The target is a cupin from Corynebacterium, and the sequence used here may be a single domain of the protein. The binding site combines several beta strands with two neighbouring loops, and the binder is a 125-residue nanobody. All structures and binding effects are predicted by computation, and none comes from experiment.

Target sequence: MADWTYIDGLADAHPGIEKTNYEIPRTDIKQAKPEVDLRGVTDGARVIRLAFRDGDVMPDHHAAAPILIMGQTGTVDISVEGADAPVTVTPGTGLHIGAKITHSLTALESATVTLLVLD

Starting nanobody: QVQLQESGGGLVQAGGSLRLSCAASGGTSSIAAMGWFRQAPGKEREFVAASSLVLGITYYADSVRGRFTISRDNAKNTVYLEMNSLKPEDTAVYYCAAGTDKNGLKFLPEEYDFWGQGTQVTVSS

Co-folded model of the target and the binder:
């Protein structure tokens, strides 16, 4: 195994069509969701790209291990179990969340964040 | 080919607990996520809980959050659903599902590739 790992594409935008002003109900269409993909596994971390279109939501979830969420592009709000208000994450900022703490993410614009699962 | 077998269903009084098991066999190395769905008579199959093996993430339907816990034993390729504080509304056939797509949180039945035959859970008042 190499002593280092290069991880690219962490800021790549959601490949789907940007959210537009659609007024038609989508009851029969799969709900638009962020792209969530594993970009790498390193010693002690899984590195996951989350890519959102404007208004996409990653619903409540948790990991068995602590996580670190770092902003790459755009703006997301992170709702964390037990917190009084969402935490806003932008490029150059991050949020550490303890193991098994439920959280969700809502994009306020087209955005990408890096999720590290520290296991 | 991946095969899923549920067990642990039964009759329980409201407020009670049950533990469902789902054992996977066959080409299990391709499994990226395992989860539970349920279907009550006259209703569509609905998402209950899932664990993404690849992403290390666990998630639940709002209706069961705080009452149900999904867990797994990697050595046995088995996923469990601990169901506590059961309500008559939880009465349904519970299905285990497995998916091979490594990416995303999967909430829809069509996102899962393999299914068990189901196990009945009946919660009496």
């Amino acid at each position: 195994m190499a002593d280092w790992t290069y991880i690219d594409g962490l800021a790549d935008a959601h490949p789907g069509i940007e959210k537009t002003n659609y007024e038609i109900p989508r009851t029969d269409i799969k709900q638009a969701k962020p792209e969530v993909d594993l970009r790498g596994v390193t010693d002690g971390a899984r590195v996951i790209r989350l890519a959102f279109r404007d208004g996409d939501v990653m619903p409540d979830h948790h990991a068995a291990a602590p996580i670190l969420i770092m902003g790459q592009t755009g703006t997301v709000d992170i709702s964390v179990e037990g917190a009084d208000a969402p935490v806003t994450v932008t490029p150059g900022t991050g949020l550490h969340i303890g193991a098994k703490i439920t959280h969700s993410l809502t994009a306020l614009e087209s955005a990408t964040v890096t999720l590290l699962v520290l296991d | 080919q991946v095969q899923l077998q549920e067990s642990g269903g039964g009759l329980v009084q409201a407020g009670g607990s049950l533990r469902l098991s789902c054992a996977a066999s066959g080409g299990t190395s391709s499994i990226a996520a395992m989860g539970w769905f349920r279907q009550a008579p006259g209703k569509e199959r609905e998402f209950v809980a899932a664990s993404s093996l690849v992403l290390g993430i666990t998630y639940y339907a709002d209706s069961v959050r705080g009452r149900f816990t999904i867990s797994r034993d990697n050595a046995k390729n088995t996923v469990y659903l601990e169901m506590n504080s059961l309500k008559p509304e939880d009465t349904a056939v519970y299905y285990c599902a497995a998916g091979t797509d490594k990416n995303g949180l999967k909430f829809l039945p069509e996102e899962y590739d393999f299914w068990g035959q189901g196990t009945q859970v009946t919660v009496s008042s």

Numbering runs sequentially along each chain, with no antibody scheme. At the start, the binder's CDR2 loop rests on target Leu38, Ile48, His61 and His62, while its CDR3 loop lies along target Val36 to Leu38 and reaches target Lys33, Met58 and Pro59. Each candidate adds mutations to the parent, the best nanobody so far.

Q: What do I57Q in CDR2 and N103V in CDR3 do?

A: The candidate is expected to be a much weaker binder and is dropped. In the parent, Ile57 rests against target His61, and Asn103 hydrogen-bonds to the backbone of target Leu38. Glutamine adds polarity and valine has no hydrogen-bonding side chain, so either could hurt, but the candidate cannot be placed reliably on the target.

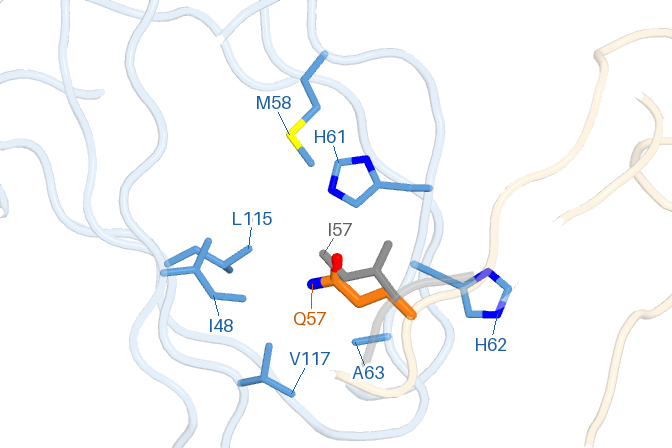
I57Q, with the old side chain gray, the new one orange and target residues, including His61 and Ala63, blue. Throughout, dashed lines are the polar contacts of just the one model drawn; only those that persist from model to model count as bonds in the text.

Q: How do G56K in CDR2 and L108Q in CDR3 fare?

A: The prediction is about level, so the parent stays. Binder Gly56 only grazes the target, whereas lysine lies against target Arg46, where repulsion between positive charges may offset the added contact. Binder Gln108 gives up leucine's contact with target Lys30.

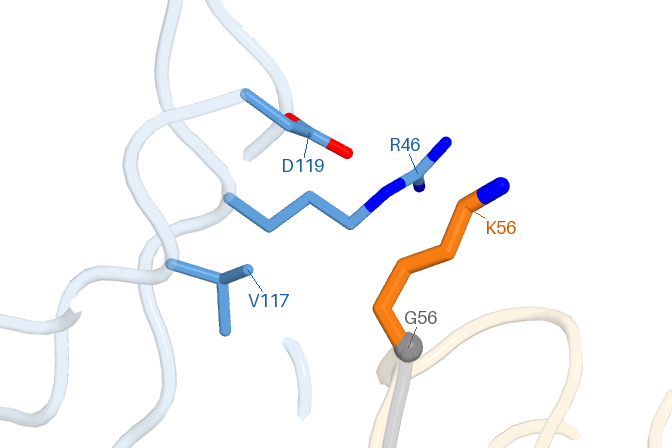
G56K beside target Arg46, Val117 and Asp119.

Q: What about L55V and I57V, both in CDR2?

A: This pair comes out behind in the prediction. Binder Leu55 reaches the hydrophobic target residues Leu38 and Ile48, while the shorter valine meets target Val36 instead. Binder Val57 keeps target His61 and adds His62 and Ala63, so lost reach at position 55 seems the likelier cost.

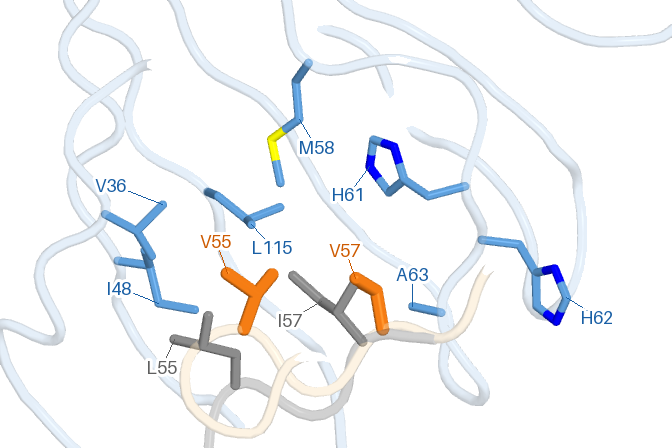
L55V and I57V among target Val36, Ile48, His61, His62 and Ala63.

Q: What follows from K106L and E110K in CDR3?

A: Weaker binding is expected. Neither position holds a steady contact in the parent. Binder Lys110 now forms a salt bridge with target Asp119, but the nanobody sits differently, perhaps in a less favorable arrangement overall.

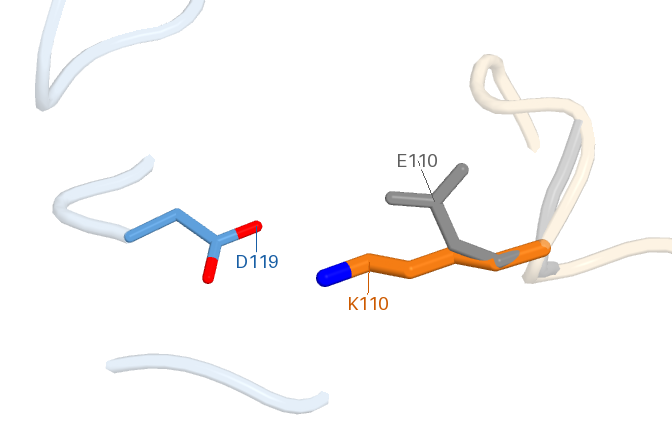
E110K and target Asp119.

Q: How do N103R and G104N in CDR3 compare with the parent?

A: They come out ahead in the prediction, and this candidate becomes the parent. Binder Arg103 trades the hydrogen bond to target Leu38 for a salt bridge with target Glu35, and still lies against target Asp37. Binder Asn104 keeps glycine's backbone pairing with target Val36 and adds a side-chain hydrogen bond to that backbone. A positive charge and an extra polar group plausibly suit this acidic strand, though their effects are not separated.

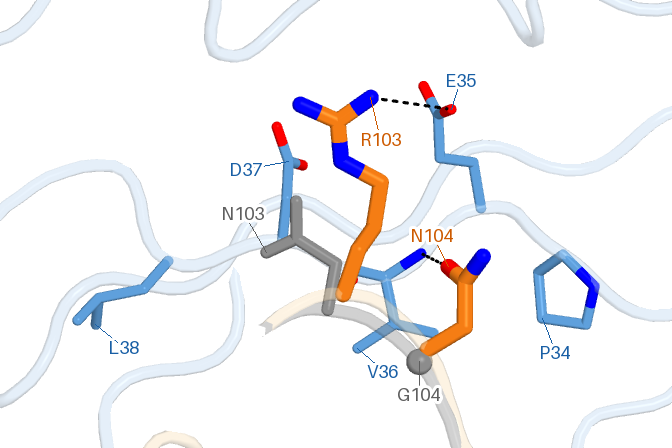
N103R and G104N along target Pro34 to Leu38.

Q: What happens with Y59R in CDR2 and L105H in CDR3?

A: The candidate falls far behind in the prediction. The parent sets Tyr59 against target His61 and Leu105 against target Met58. Charged or polar replacements may suit these contacts poorly, but no dependable complex emerges to show it.

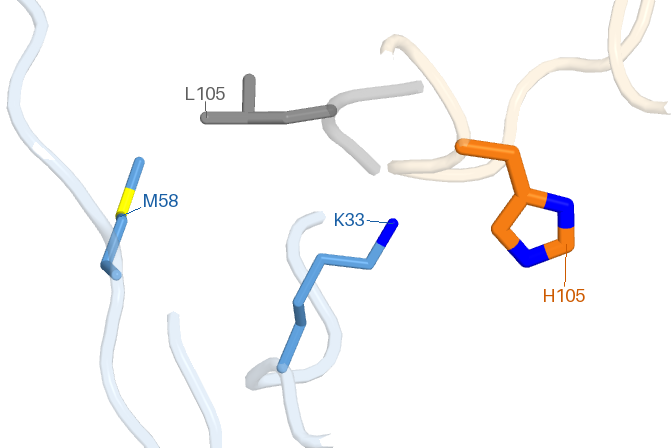
L105H near target Lys33 and Met58.

Q: And G56P in CDR2 with L108F in CDR3?

A: A much weaker binder is expected, with no trustworthy placement. Both original residues only brush the target, so the contacts do not explain this. Proline may restrict a backbone shape that CDR2 needs, or phenylalanine may be too bulky.

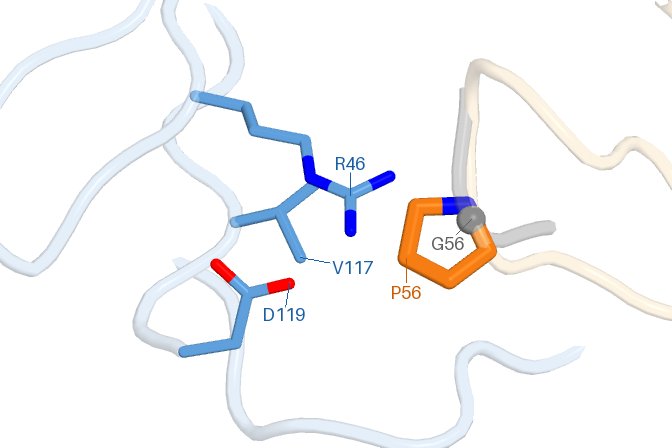
G56P near target Arg46, Val117 and Asp119.

Q: Where do R103I and F107L in CDR3 leave the design?

A: It lands far behind the parent in the prediction. Binder Ile103 still touches target Asp37 but cannot form the salt bridge with target Glu35. Binder Phe107 spans target Lys33 and Pro59, whereas leucine reaches only Lys33. Either loss could matter, and new contacts from binder Tyr60 apparently do not compensate.

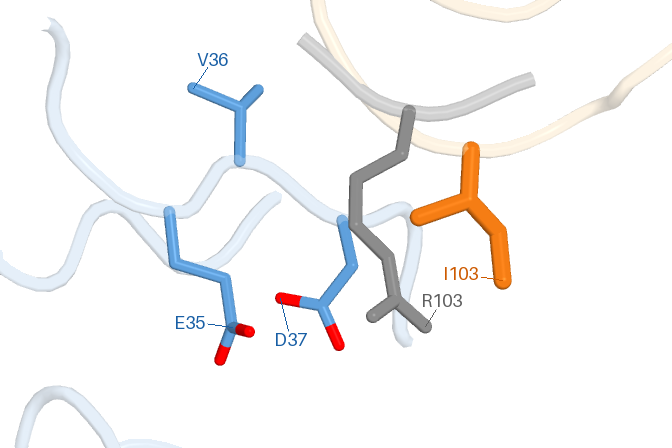
R103I beside target Glu35, Val36 and Asp37.

Q: What is the effect of L105N and F107G in CDR3?

A: Binding is expected to be much weaker. The mutations remove the binder's hydrophobic side chains that cover target Met58, Pro59 and Lys33. That is a likely cause, although the new complex is too uncertain to inspect.

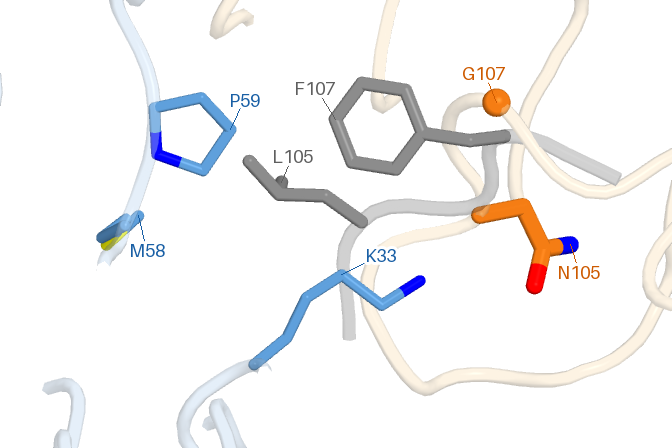
L105N and F107G with target Lys33, Met58 and Pro59.

Q: How does CDR3 respond to L105S and K106Q?

A: This candidate trails far behind in the prediction and finds no convincing position on the target. Binder Lys106 has no lasting contact, so suspicion falls on replacing Leu105, which touches target Met58, with a small polar serine. The other polar replacements there agree, though each comes with a second mutation.

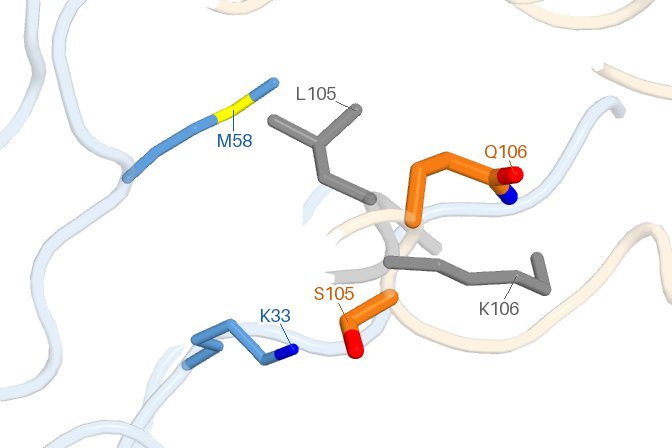
L105S and K106Q with target Lys33 and Met58.

Q: What do I57L and T58S in CDR2 bring?

A: The candidate is expected to be a stronger binder and becomes the parent. Binder Leu57 keeps target His61 and also reaches Ala63. Binder Ser58 retains the backbone hydrogen bond with target His62 but loses threonine's packing there, while binder Tyr60 regains contact with that histidine. Removing branches next to the backbone may let this segment settle more comfortably.

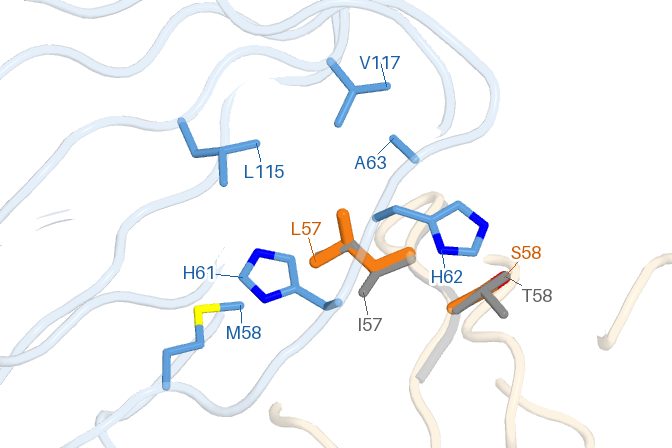
I57L and T58S near target His61, His62 and Ala63.

Q: What comes of L55T in CDR2 and R103K in CDR3?

A: The pair comes out behind in the prediction. Binder Leu55 touches target Val36, Asp37, Leu38 and Ile48; threonine keeps only Ile48, though its backbone bonds to target Arg46. Binder Lys103 lies against target Glu35 without a salt bridge and takes over the backbone pairing with target Val36 from binder Asn104. Reduced hydrophobic coverage and the rearranged CDR3 may both contribute.

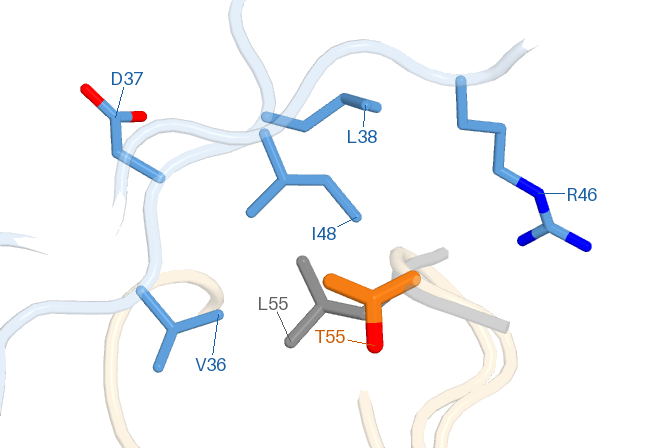
L55T among target Val36, Asp37, Leu38, Arg46 and Ile48.

Q: What if S58T and N104G restore two starting residues?

A: The result is expected to bind much more weakly. Both backbone pairings survive, and binder Thr58 again leans on target His62. However, binder Gly104 lacks the side-chain bond to target Val36, and binder Leu55 loses target Asp37. These modest changes do not fully explain so large a drop.

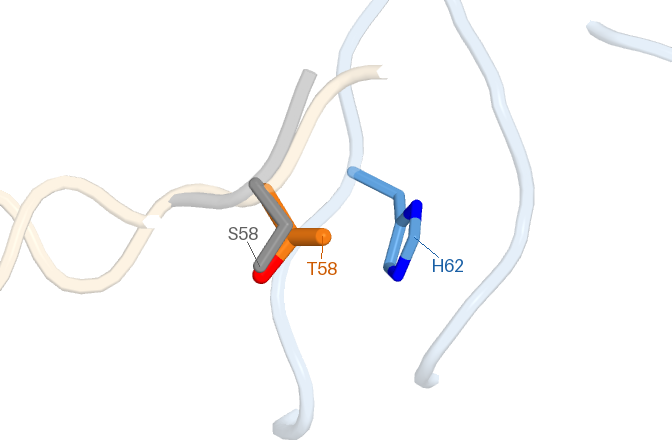
S58T beside target His62.

Q: And if S58T is paired with R103N?

A: This also comes out far behind in the prediction. Binder Asn103 recovers its hydrogen bond to target Leu38, but the salt bridge with target Glu35 is gone. Since this candidate and the previous one share S58T, threonine may fit this parent poorly, although it is never tested alone.

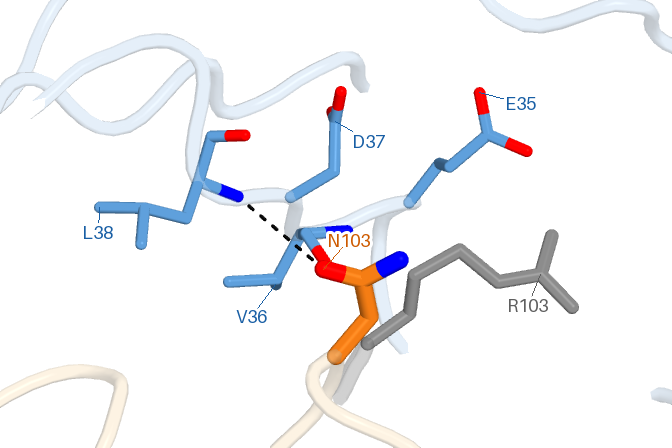
R103N along target Glu35 to Leu38.

Q: What do R103S and N104G do together in CDR3?

A: Predicted binding is about unchanged, and the parent is kept. Both positions largely let go of the target strand, but the nanobody shifts: its Leu57 gains target Ile48, its Ser58 rests on target His62, and its Tyr60 pairs with the backbone of target Asp60. These gains may compensate, which suggests that binder Arg103 and Asn104 are not indispensable.

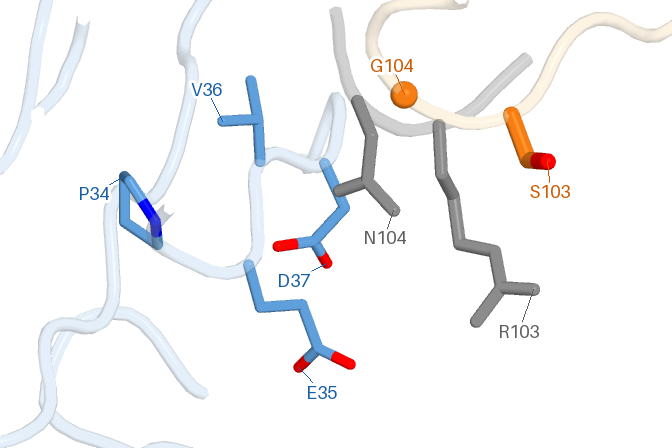
R103S and N104G along target Pro34 to Asp37.

Q: How do L57I in CDR2 and N104R in CDR3 turn out?

A: The candidate is expected to be a far weaker binder. Its Ile57 loses target His61 and Ala63, and its Arg104 merely skims target Glu35 and Val36, without asparagine's hydrogen bonds. Isoleucine reaches target His61 in earlier parents, so the long arginine may be disturbing the wider fit.

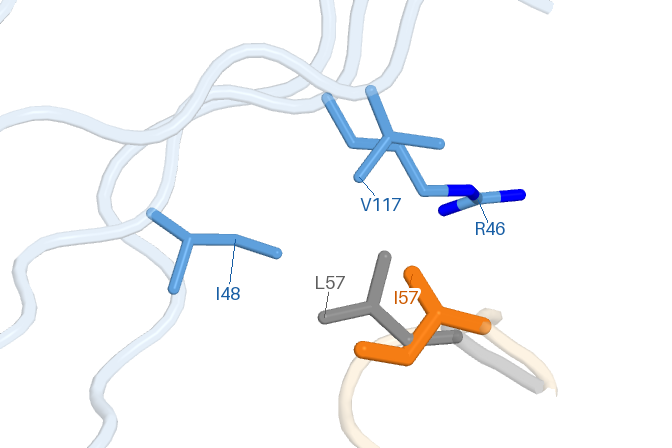
L57I with target Arg46, Ile48 and Val117.

Q: What happens with V54P and Y59K in CDR2?

A: They come out far behind in the prediction, with no reliable complex. In the parent, Val54 touches target Leu38 and hydrogen-bonds through its backbone to target Arg46, while Tyr59 lies against target His61. Proline may distort that backbone, and lysine offers no aromatic ring.

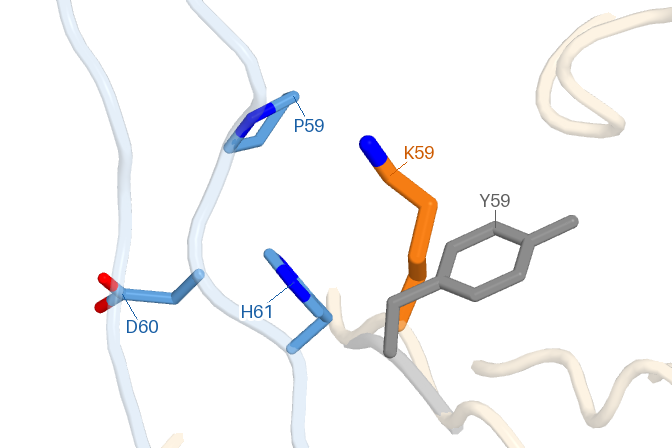
Y59K near target Pro59, Asp60 and His61.

The best design overall carries I57L, T58S, N103R and G104N. It is expected to be a much stronger binder than the starting nanobody, and its interface is modelled with confidence.

Final nanobody: QVQLQESGGGLVQAGGSLRLSCAASGGTSSIAAMGWFRQAPGKEREFVAASSLVLGLSYYADSVRGRFTISRDNAKNTVYLEMNSLKPEDTAVYYCAAGTDKRNLKFLPEEYDFWGQGTQVTVSS

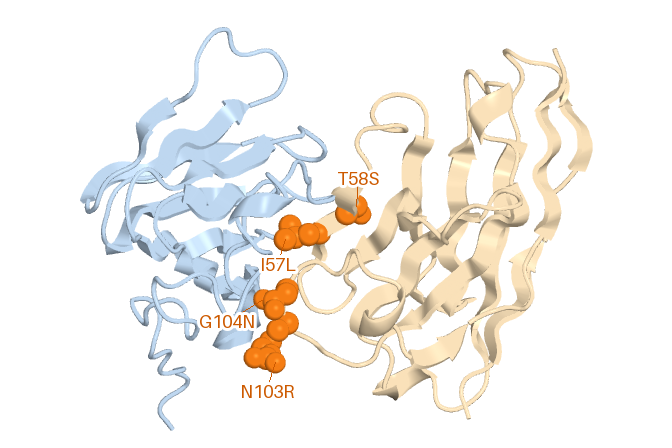
The final complex, with the target pale blue, the binder pale orange and the side chains from I57L, T58S, N103R and G104N as orange spheres.

The predictions favor a binder that combines hydrophobic packing with backbone pairing at target Val36 and His62, although paired mutations make each position's role an inference. In CDR2, they favor Val54 and a full-length Leu55 over the patch around target Leu38, Leu57 and aromatic Tyr59 against target His61, and a small Ser58 beside target His62. The binder's framework Arg65, never varied, adds a salt bridge with target Asp60.

In CDR3, they favor hydrophobic Leu105 on target Met58 and Phe107 across target Lys33 and Pro59. Positive Arg103 and hydrogen-bonding Asn104 suit the target's acidic strand, though serine with glycine does about as well in a shifted fit. The changes to avoid in the binder are polar residues at 105, smaller side chains at 55 or 107, positive charges replacing Tyr59, and proline at 54 or 56.